Minibinder design against epidermal growth factor receptor substrate 15-like 1

The site on this target, epidermal growth factor receptor substrate 15-like 1 from Parasitengona, posed a problem of mixed chemistry. Its helices displayed greasy side chains among acidic and basic ones, so a binder had to cover the nonpolar surface without stranding the charges beside it. All structures and binding effects here were model predictions, and experiments might show something different.

Target sequence, possibly a single domain of the protein: MEVCANKGTPIAWVVSALDKATFDEVFQALDTDVDGFVSGSDPEVKSMFIRTGLPQNVLAHIWNLCDVKQNGQLNSEQFALAMYFINQSKFGIELPASLLPEMVPPTLRPKPTGNSGSDSILNGN

Starting minibinder, 63 residues: SEKLKRKRRKIIILAYLMSMELMVRIRRLLEEGGASEEEIERVVEEYKKMFRKMVEEILKENN

Backbone model:
């Protein structure tokens, strides 16, 4: 079955609802100041990642894929994606060089709009 | 208490790390036994449901 040309249909996310719920519990256990982010400089976050047993270069790649804003922090959705990639790596599945569309956290995807709002950024030129 | 909250956080993190290792081993054993990908996914999904229920029980410890 090919589903093309349906431009309004959202792409499903690789992180299932069941997995998201589980990863959110781990996120909450790490987000001790309850600011909605986990920091890559936090020793507890580093310790958890190291204890997965993956090589440091793989962990760094996973973080880089998930830290879309490149600010050293992950929110709960980005953290869940990181846990997804950790599991993929533990299963022996090669990680991508950049996020595929189905991997992009839903809240970070381009908004579907009924107007040219996104085009206004380009209208100035 | 803060000491109890800290212990619960450590338990949740440890439980997840152990769960990840168990899932990897379950998948490998099923593959070696000749299970189809469909059967493997079904078993892994059932394990995930059991694990989530266990986490929920840990979080209800103070109720």
């Amino acid at each position: 079955m090919e589903v093309c040309a349906n431009k309004g249909t959202p792409i499903a996310w690789v992180v299932s609802a069941l997995d998201k719920a589980t990863f959110d519990e781990v996120f909450q256990a790490l987000d001790t100041d309850v600011d909605g982010f986990v920091s890559g400089s936090d020793p507890e976050v580093k310790s958890m990642f190291i204890r997965t047993g993956l090589p440091q270069n793989v962990l760094a790649h996973i973080w880089n894929l998930c830290d879309v804003k490149q600010n050293g922090q992950l929110n709960s959705e980005q953290f869940a994606l990181a846990m997804y990639f950790i599991n993929q790596s533990k299963f022996g599945i090669e990680l991508p060089a950049s996020l595929l569309p189905e991997m992009v956290p839903p809240t970070l995807r381009p908004k579907p709009t009924g107007n040219s709002g996104s085009d206004s950024i380009l209208n100035g030129n | 208490s803060e000491k109890l909250k800290r212990k619960r956080r450590k338990i949740i993190i440890l439980a997840y790390l152990m769960s990840m290792e168990l899932m990897v081993r379950i998948r490998r054993l099923l593959e070696e036994g000749g299970a189809s990908e469909e059967e493997i996914e079904r078993v892994v999904e059932e394990y995930k449901k059991m694990f989530r229920k266990m986490v929920e029980e840990i979080l209800k410890e103070n109720n």

The binder met the site with two helices. Helix 1 ran from target A29 and T32, past M48 and R51, to K90 and F91. Helix 2 lay along target L18, D19, A21, T22 and E25. Every swap was made in the binder, and each mutant was built on and compared with the incumbent, the best design up to that point.

1. R9E/F51M changed both helices. Binder R9 had rested against target A29 and T32, and binder F51 against target T22. The pair was predicted to be damaging and was dropped. E9 reached only target A29, M51 found no lasting partner, and helix 2 traded several other contacts for one between binder K49 and target L18. Either the charge reversal or the loss of the ring could have been responsible.

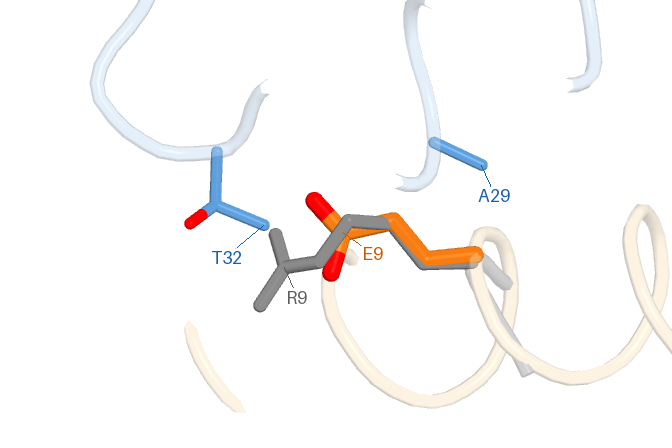
R9E near target A29 and T32, with the old side chain in gray, the new one in orange and target residues in blue. The close-ups each come from a single predicted structure, whose polar contacts are dashed; the text counts only contacts that most of the models share.

2. V24A shortened a helix 1 residue that had touched target K90 and F91. The swap was predicted to be tolerated, with no clear gain, so the incumbent stayed. A24 kept target K90 but lost F91, and binder R52 lost its hydrogen bond to the backbone of target A21. Neither contact seemed essential.

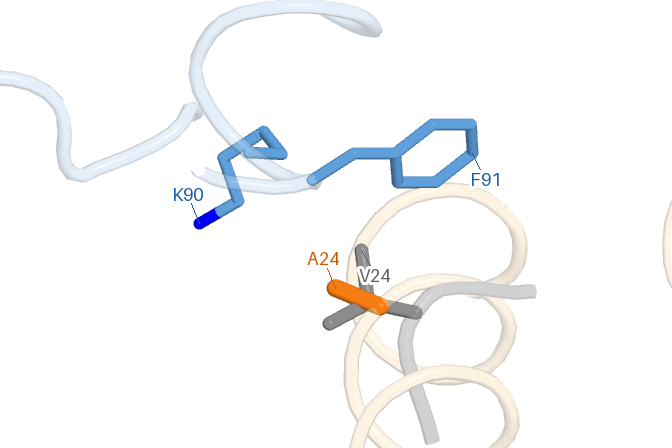
V24A beside target K90 and F91.

3. L17F put a ring in the middle of helix 1, where the leucine had lain against target R51 and T52. The calculation disfavored it, and the leucine was kept. F17 retained both partners and added target M48, while binder I13 lost its own contact with M48. The larger side chain may simply have crowded out its neighbor.

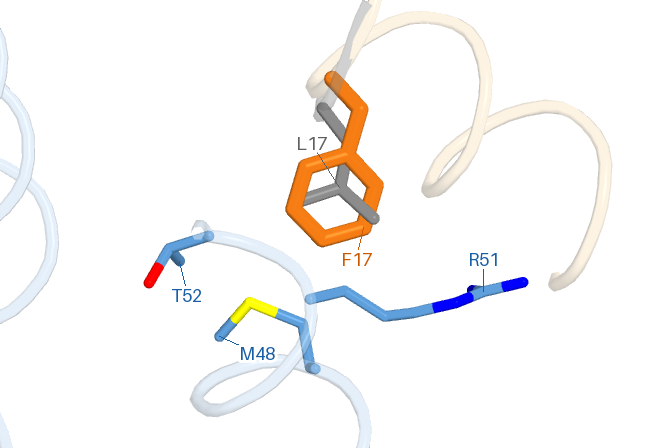
L17F with target M48, R51 and T52.

4. S19Q/E45M altered two peripheral positions. Binder S19, in helix 1, had no consistent target contact, and binder E45, in helix 2, only grazed target L18. This mutant was expected to be a stronger binder and became the incumbent. Q19 brushed target T22, M45 still only grazed target L18, and binder R52 lost its hydrogen bond to the target A21 backbone. These contacts did not explain the gain, and neither swap could be credited alone.

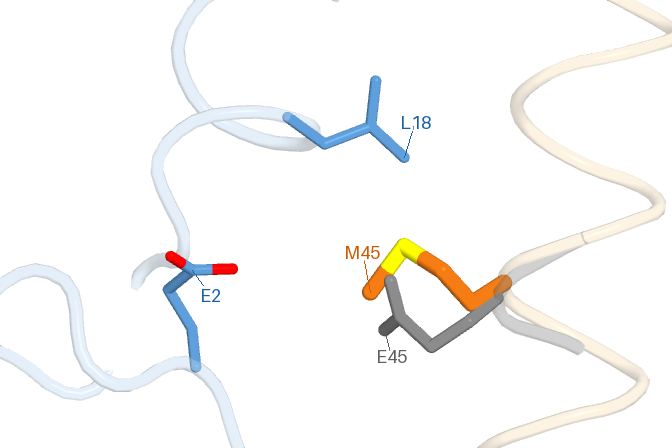
E45M near target E2 and L18.

5. M23A trimmed a helix 1 methionine that had made only glancing contact with target F91. The change was predicted to be advantageous and was carried forward. A23 had no regular partner, but its helix settled differently. Binder L14 gained target R51, binder Y16 gained target E25, and binder M20 gained target M83. Binder L17 and M20 both left target T52, and M20 also left target K90. Removing an underused, bulky side chain may have let the helix seat better.

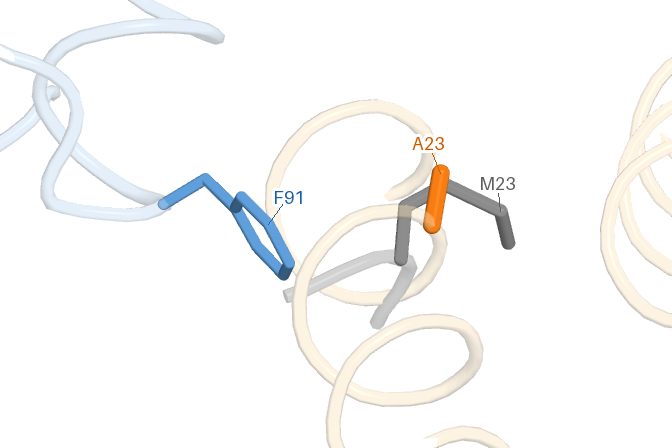
M23A near target F91.

6. R52Y replaced the helix 2 arginine that touched target A21 and, in the incumbent, hydrogen-bonded to target T22. The calculation strongly disfavored the mutant, and it was discarded. Y52 leaned on target T22 without the hydrogen bond. Helix 1 shifted too, with binder Y16 moving from target E25 toward F23 and M83, and binder L14 leaving target R51. A rigid ring probably could not reproduce the arginine's flexible polar reach.

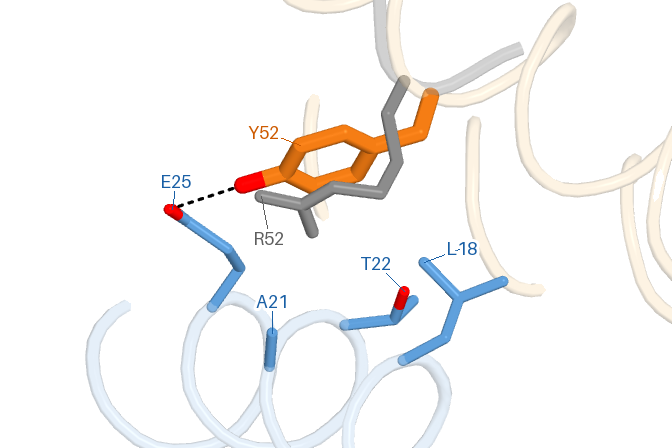
R52Y among target L18, A21, T22 and E25.

7. R52W placed a larger ring at the same position, again replacing the arginine that met target A21 and T22. A weaker binder was expected, though the penalty was smaller than with tyrosine, and R52 stayed. W52 touched target T22 without hydrogen-bonding to it, while binder Y16 exchanged target T22 and E25 for F23 and M83. Aromatic surface again appeared a poor substitute for the charged, hydrogen-bonding tip.

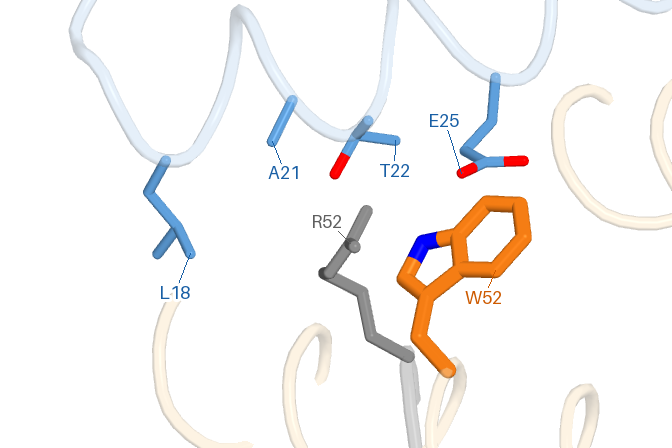
R52W among target L18, A21, T22 and E25.

8. R27L changed a residue late in helix 1 that had lain against target F91. The swap was predicted to be severely damaging and was not kept. L27 still touched F91, but binder L14, Y16 and M20 lost target R51, E25 and M83, respectively, as the helix took up other contacts. Arginine ends in a flat group that can lie over an aromatic ring, and the shorter, branched leucine may have covered F91 less well.

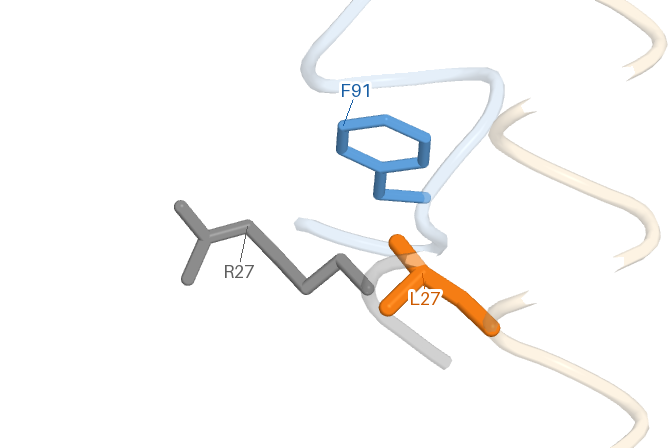
R27L against target F91.

9. M45E/K49R restored the original glutamate in helix 2 and exchanged one basic residue for another. Binder M45 had grazed target L18, and binder K49 had rested on it. The calculation neither favored nor disfavored the pair, leaving the incumbent in place. Both E45 and R49 contacted target L18, presumably through their aliphatic stems. Methionine thus seemed dispensable at position 45, at least alongside R49.

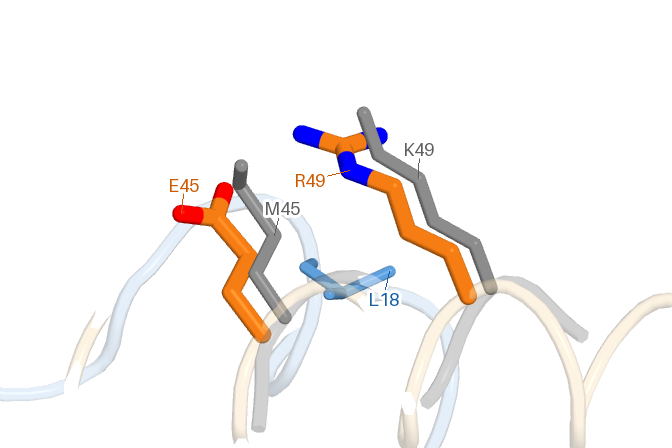
M45E and K49R beside target L18.

10. I13Y enlarged a helix 1 residue nestled among target A29, L30 and M48. The mutant was expected to be a far weaker binder and was rejected. The model could not place it on the target with confidence, so no new contacts could be assigned. This nonpolar patch probably lacked room for a long ring with a polar tip.

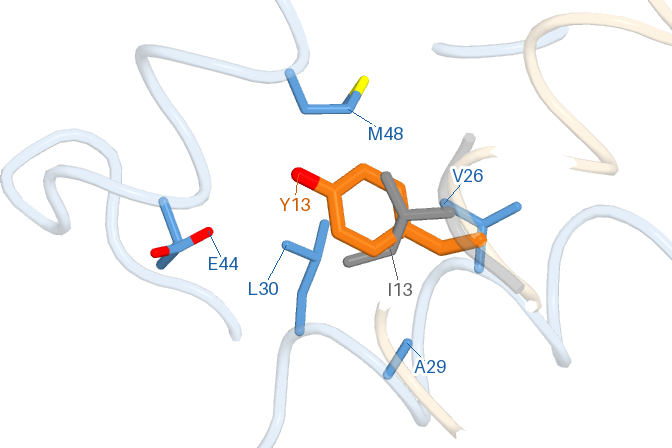
I13Y with target V26, A29, L30, E44 and M48.

11. R9A/L17I made two changes in helix 1. Binder R9 had touched target A29 and T32, and binder L17 now lay against target M48 and R51. The pair was heavily disfavored by the calculation and set aside. A9 lost target T32, I17 kept the leucine's partners, and binder Y16 lost target E25. Shorter reach at position 9 or branching near the backbone at position 17 could have hurt, but the two effects were not separated.

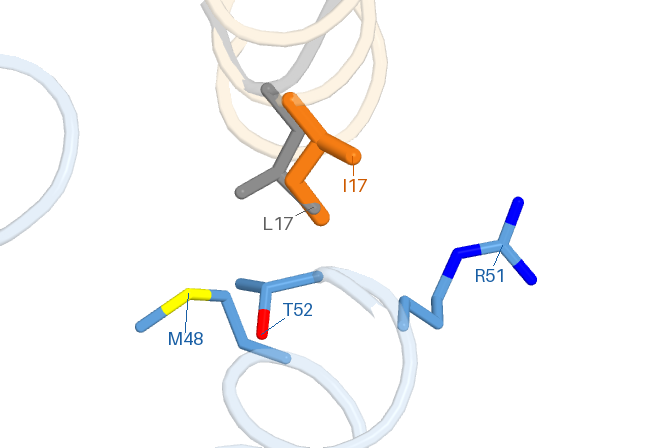
L17I with target M48, R51 and T52.

12. I13V/E31Q made conservative changes far apart on helix 1. Binder I13 had contacted target A29, L30 and M48, and binder E31 had contacted target F91. Together they were predicted to be tolerated, without displacing the incumbent. V13 gave up target A29 but held L30 and M48, and Q31 stayed on target F91. The patch at position 13 seemed to accept a slightly smaller aliphatic residue much more readily than a large aromatic one.

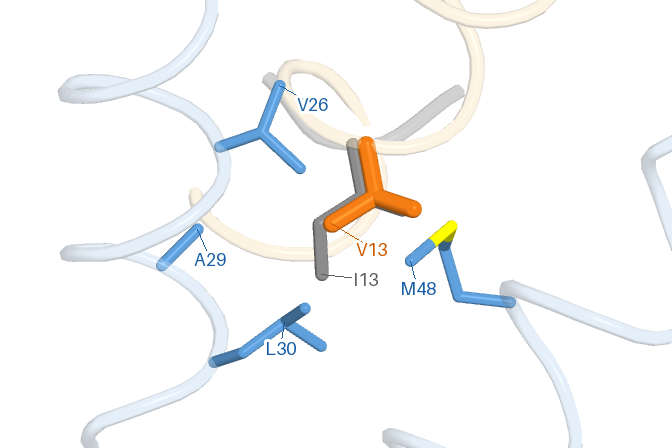
I13V with target V26, A29, L30 and M48.

13. K49E reversed the charge of the helix 2 lysine that rested on target L18. The prediction was for a weaker binder, so the lysine remained. E49 still touched L18, and the contacts alone did not account for the loss. Repulsion from nearby target D19 was a plausible cause, consistent with the earlier tolerance of a mutant carrying arginine here.

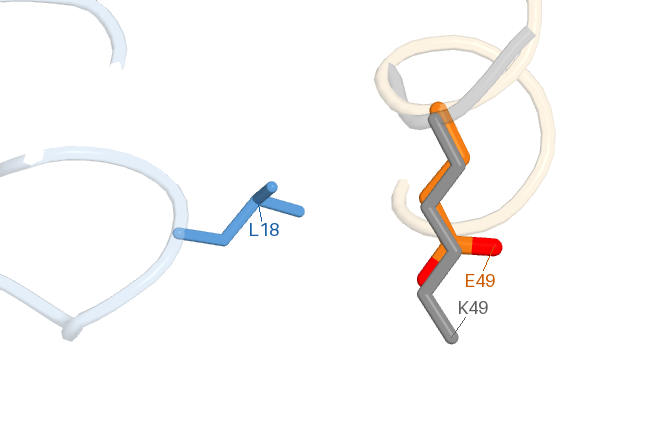
K49E beside target L18.

14. Y16K replaced a central helix 1 tyrosine that spread across target T22, E25 and V26. The swap was predicted to be highly damaging and was abandoned. No reliable bound arrangement emerged. Although lysine might in principle have paired with target E25, a thin, flexible chain probably could not replace the ring's broad coverage.

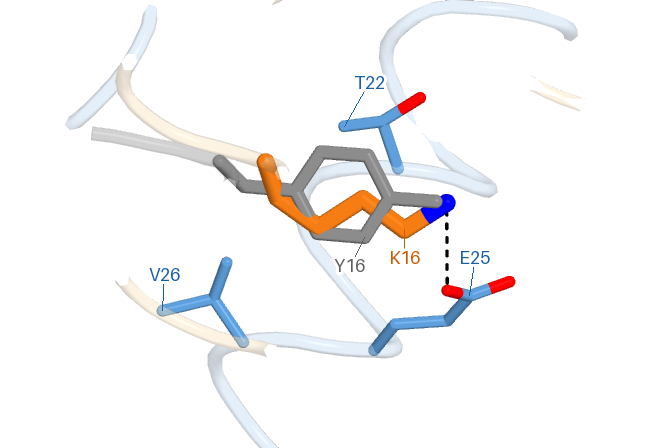
Y16K with target T22, E25 and V26.

15. I12M/R52L changed one residue in each helix. Binder I12 had sat against target E25 and A29, while binder R52 touched target A21 and hydrogen-bonded to T22. A much weaker binder was expected, and neither swap was retained. M12 and L52 only skimmed the target, the former at E25 and A29 and the latter at T22. The loss fitted the earlier results for removing R52, though I12M may also have contributed.

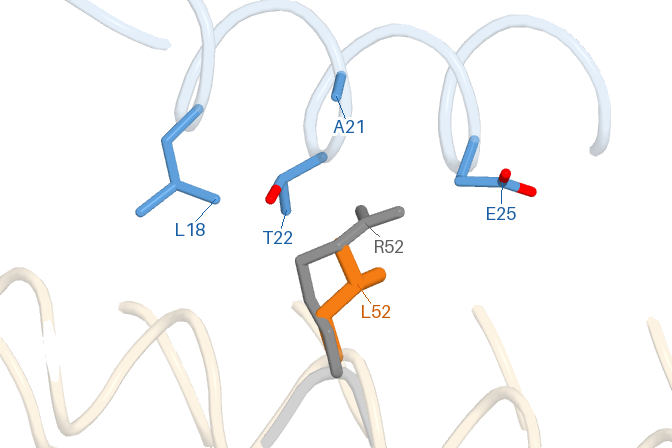
R52L among target L18, A21, T22 and E25.

16. L14D introduced an acid into helix 1, where the leucine had leaned against target R51. The calculation favored this mutant, which became the incumbent. D14 formed a salt bridge with R51. Giving that arginine a complementary charge was probably worth more than the nonpolar contact it replaced.

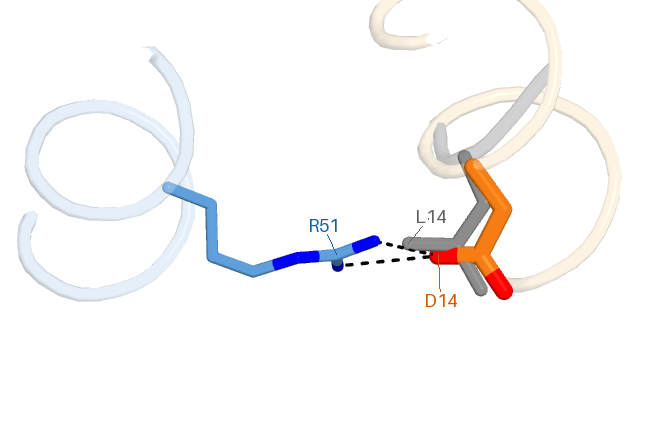
L14D facing target R51.

17. Q19L/V24L placed two leucines in helix 1. Binder Q19 had brushed target T22, and binder V24 had touched target K90 and F91. The combination was predicted to be damaging and was dropped. The leucines made essentially the same contacts, while a salt bridge between binder R52 and target E25, present in the incumbent, disappeared. That loss may have mattered, but it could not be traced to either swap.

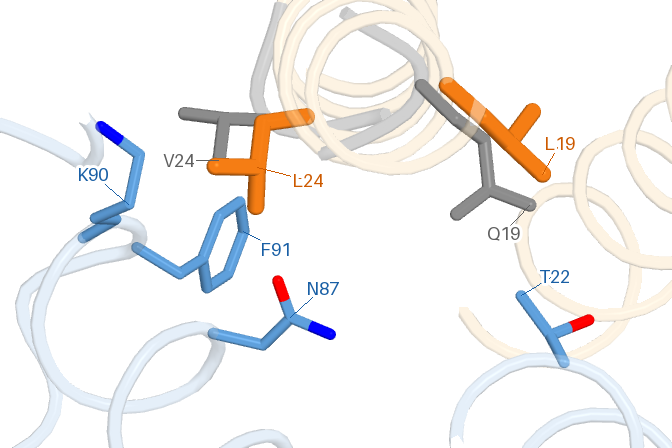
Q19L and V24L with target T22, N87, K90 and F91.

18. R52Y was made again, now with D14 present. Here the arginine had touched target A21, hydrogen-bonded to T22 and formed a salt bridge with E25. The calculation disfavored the swap by a wide margin, and the arginine was kept. Y52 retained only a simple contact with target T22. Binder Y16 left target T22 and E25 for F23, M83 and a hydrogen bond to N87. That new bond evidently did not compensate, supporting the idea that R52 anchored helix 2 through polar interactions.

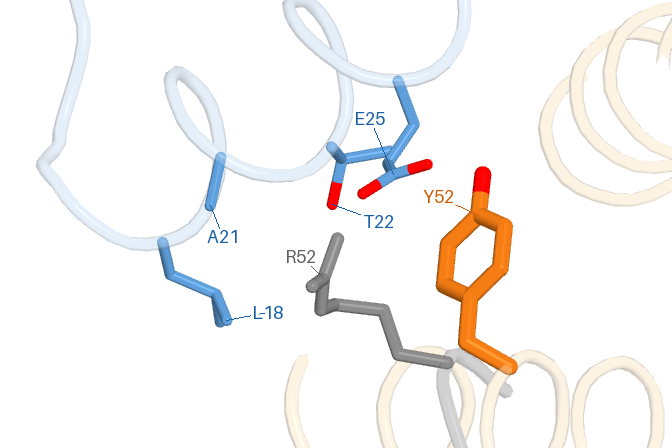
R52Y among target L18, A21, T22 and E25.

19. R27Y put an aromatic ring in place of the helix 1 arginine lying against target F91. It was predicted to be tolerated but no improvement, so the incumbent stood. Y27 kept the F91 contact, although binder R28 and E31 lost theirs. Taken with R27L, this suggested that the position needed a long side chain with a flat end more than a positive charge.

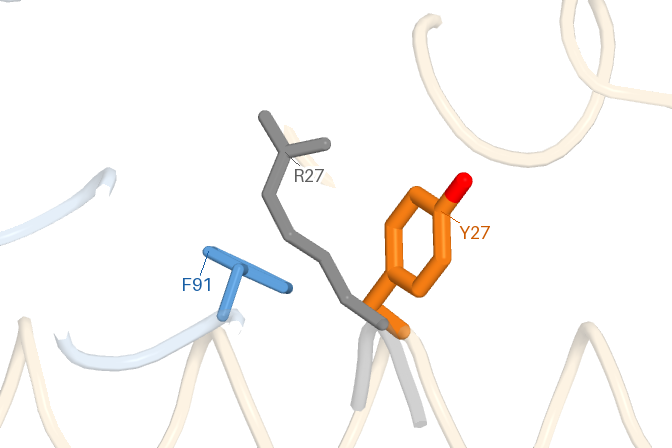
R27Y against target F91.

The best design was mutant 16, carrying L14D/S19Q/M23A/E45M relative to the start. It was expected to be a far stronger binder than the starting design, and its interface was predicted with confidence.

Final sequence: SEKLKRKRRKIIIDAYLMQMELAVRIRRLLEEGGASEEEIERVVMEYKKMFRKMVEEILKENN

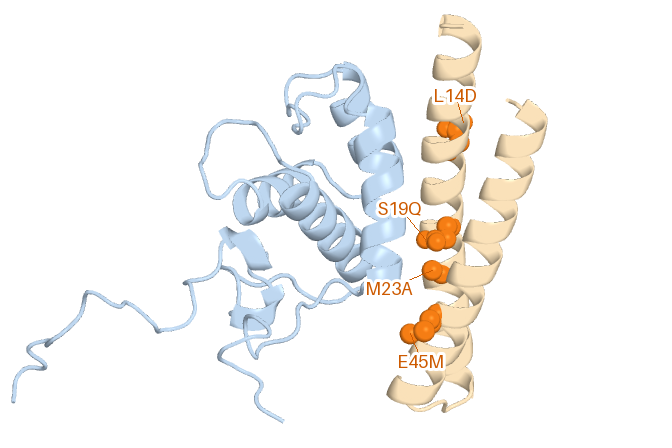
The final complex, with the target in pale blue, the binder in pale orange and side chains that differ from the start as orange spheres.

For this target, the predictions favored a closely fitted nonpolar center on helix 1. Binder position 13 suited isoleucine or valine near target L30, position 16 suited tyrosine across target T22, E25 and V26, and position 17 suited leucine against target M48 and R51. Binder M20, never swapped, covered target M83, I86, N87 and K90. Near target F91, the calculation preferred alanine to methionine at binder position 23, and arginine or tyrosine to leucine at 27.

Around that center, the predictions favored matched charges: aspartate at binder position 14 for target R51, arginine at 52 for target T22 and E25, and a basic residue at 49 near target L18 and D19. Binder E21 and K48 made salt bridges with target K90 and D19, respectively, but went untested. The changes to avoid, by the calculation, were added rings at 13 or 17, lysine at 16, leucine at 27, an acid at 49, and every tested replacement of R52. Both mutants lacking binder R9 were also disfavored, although each carried a second swap.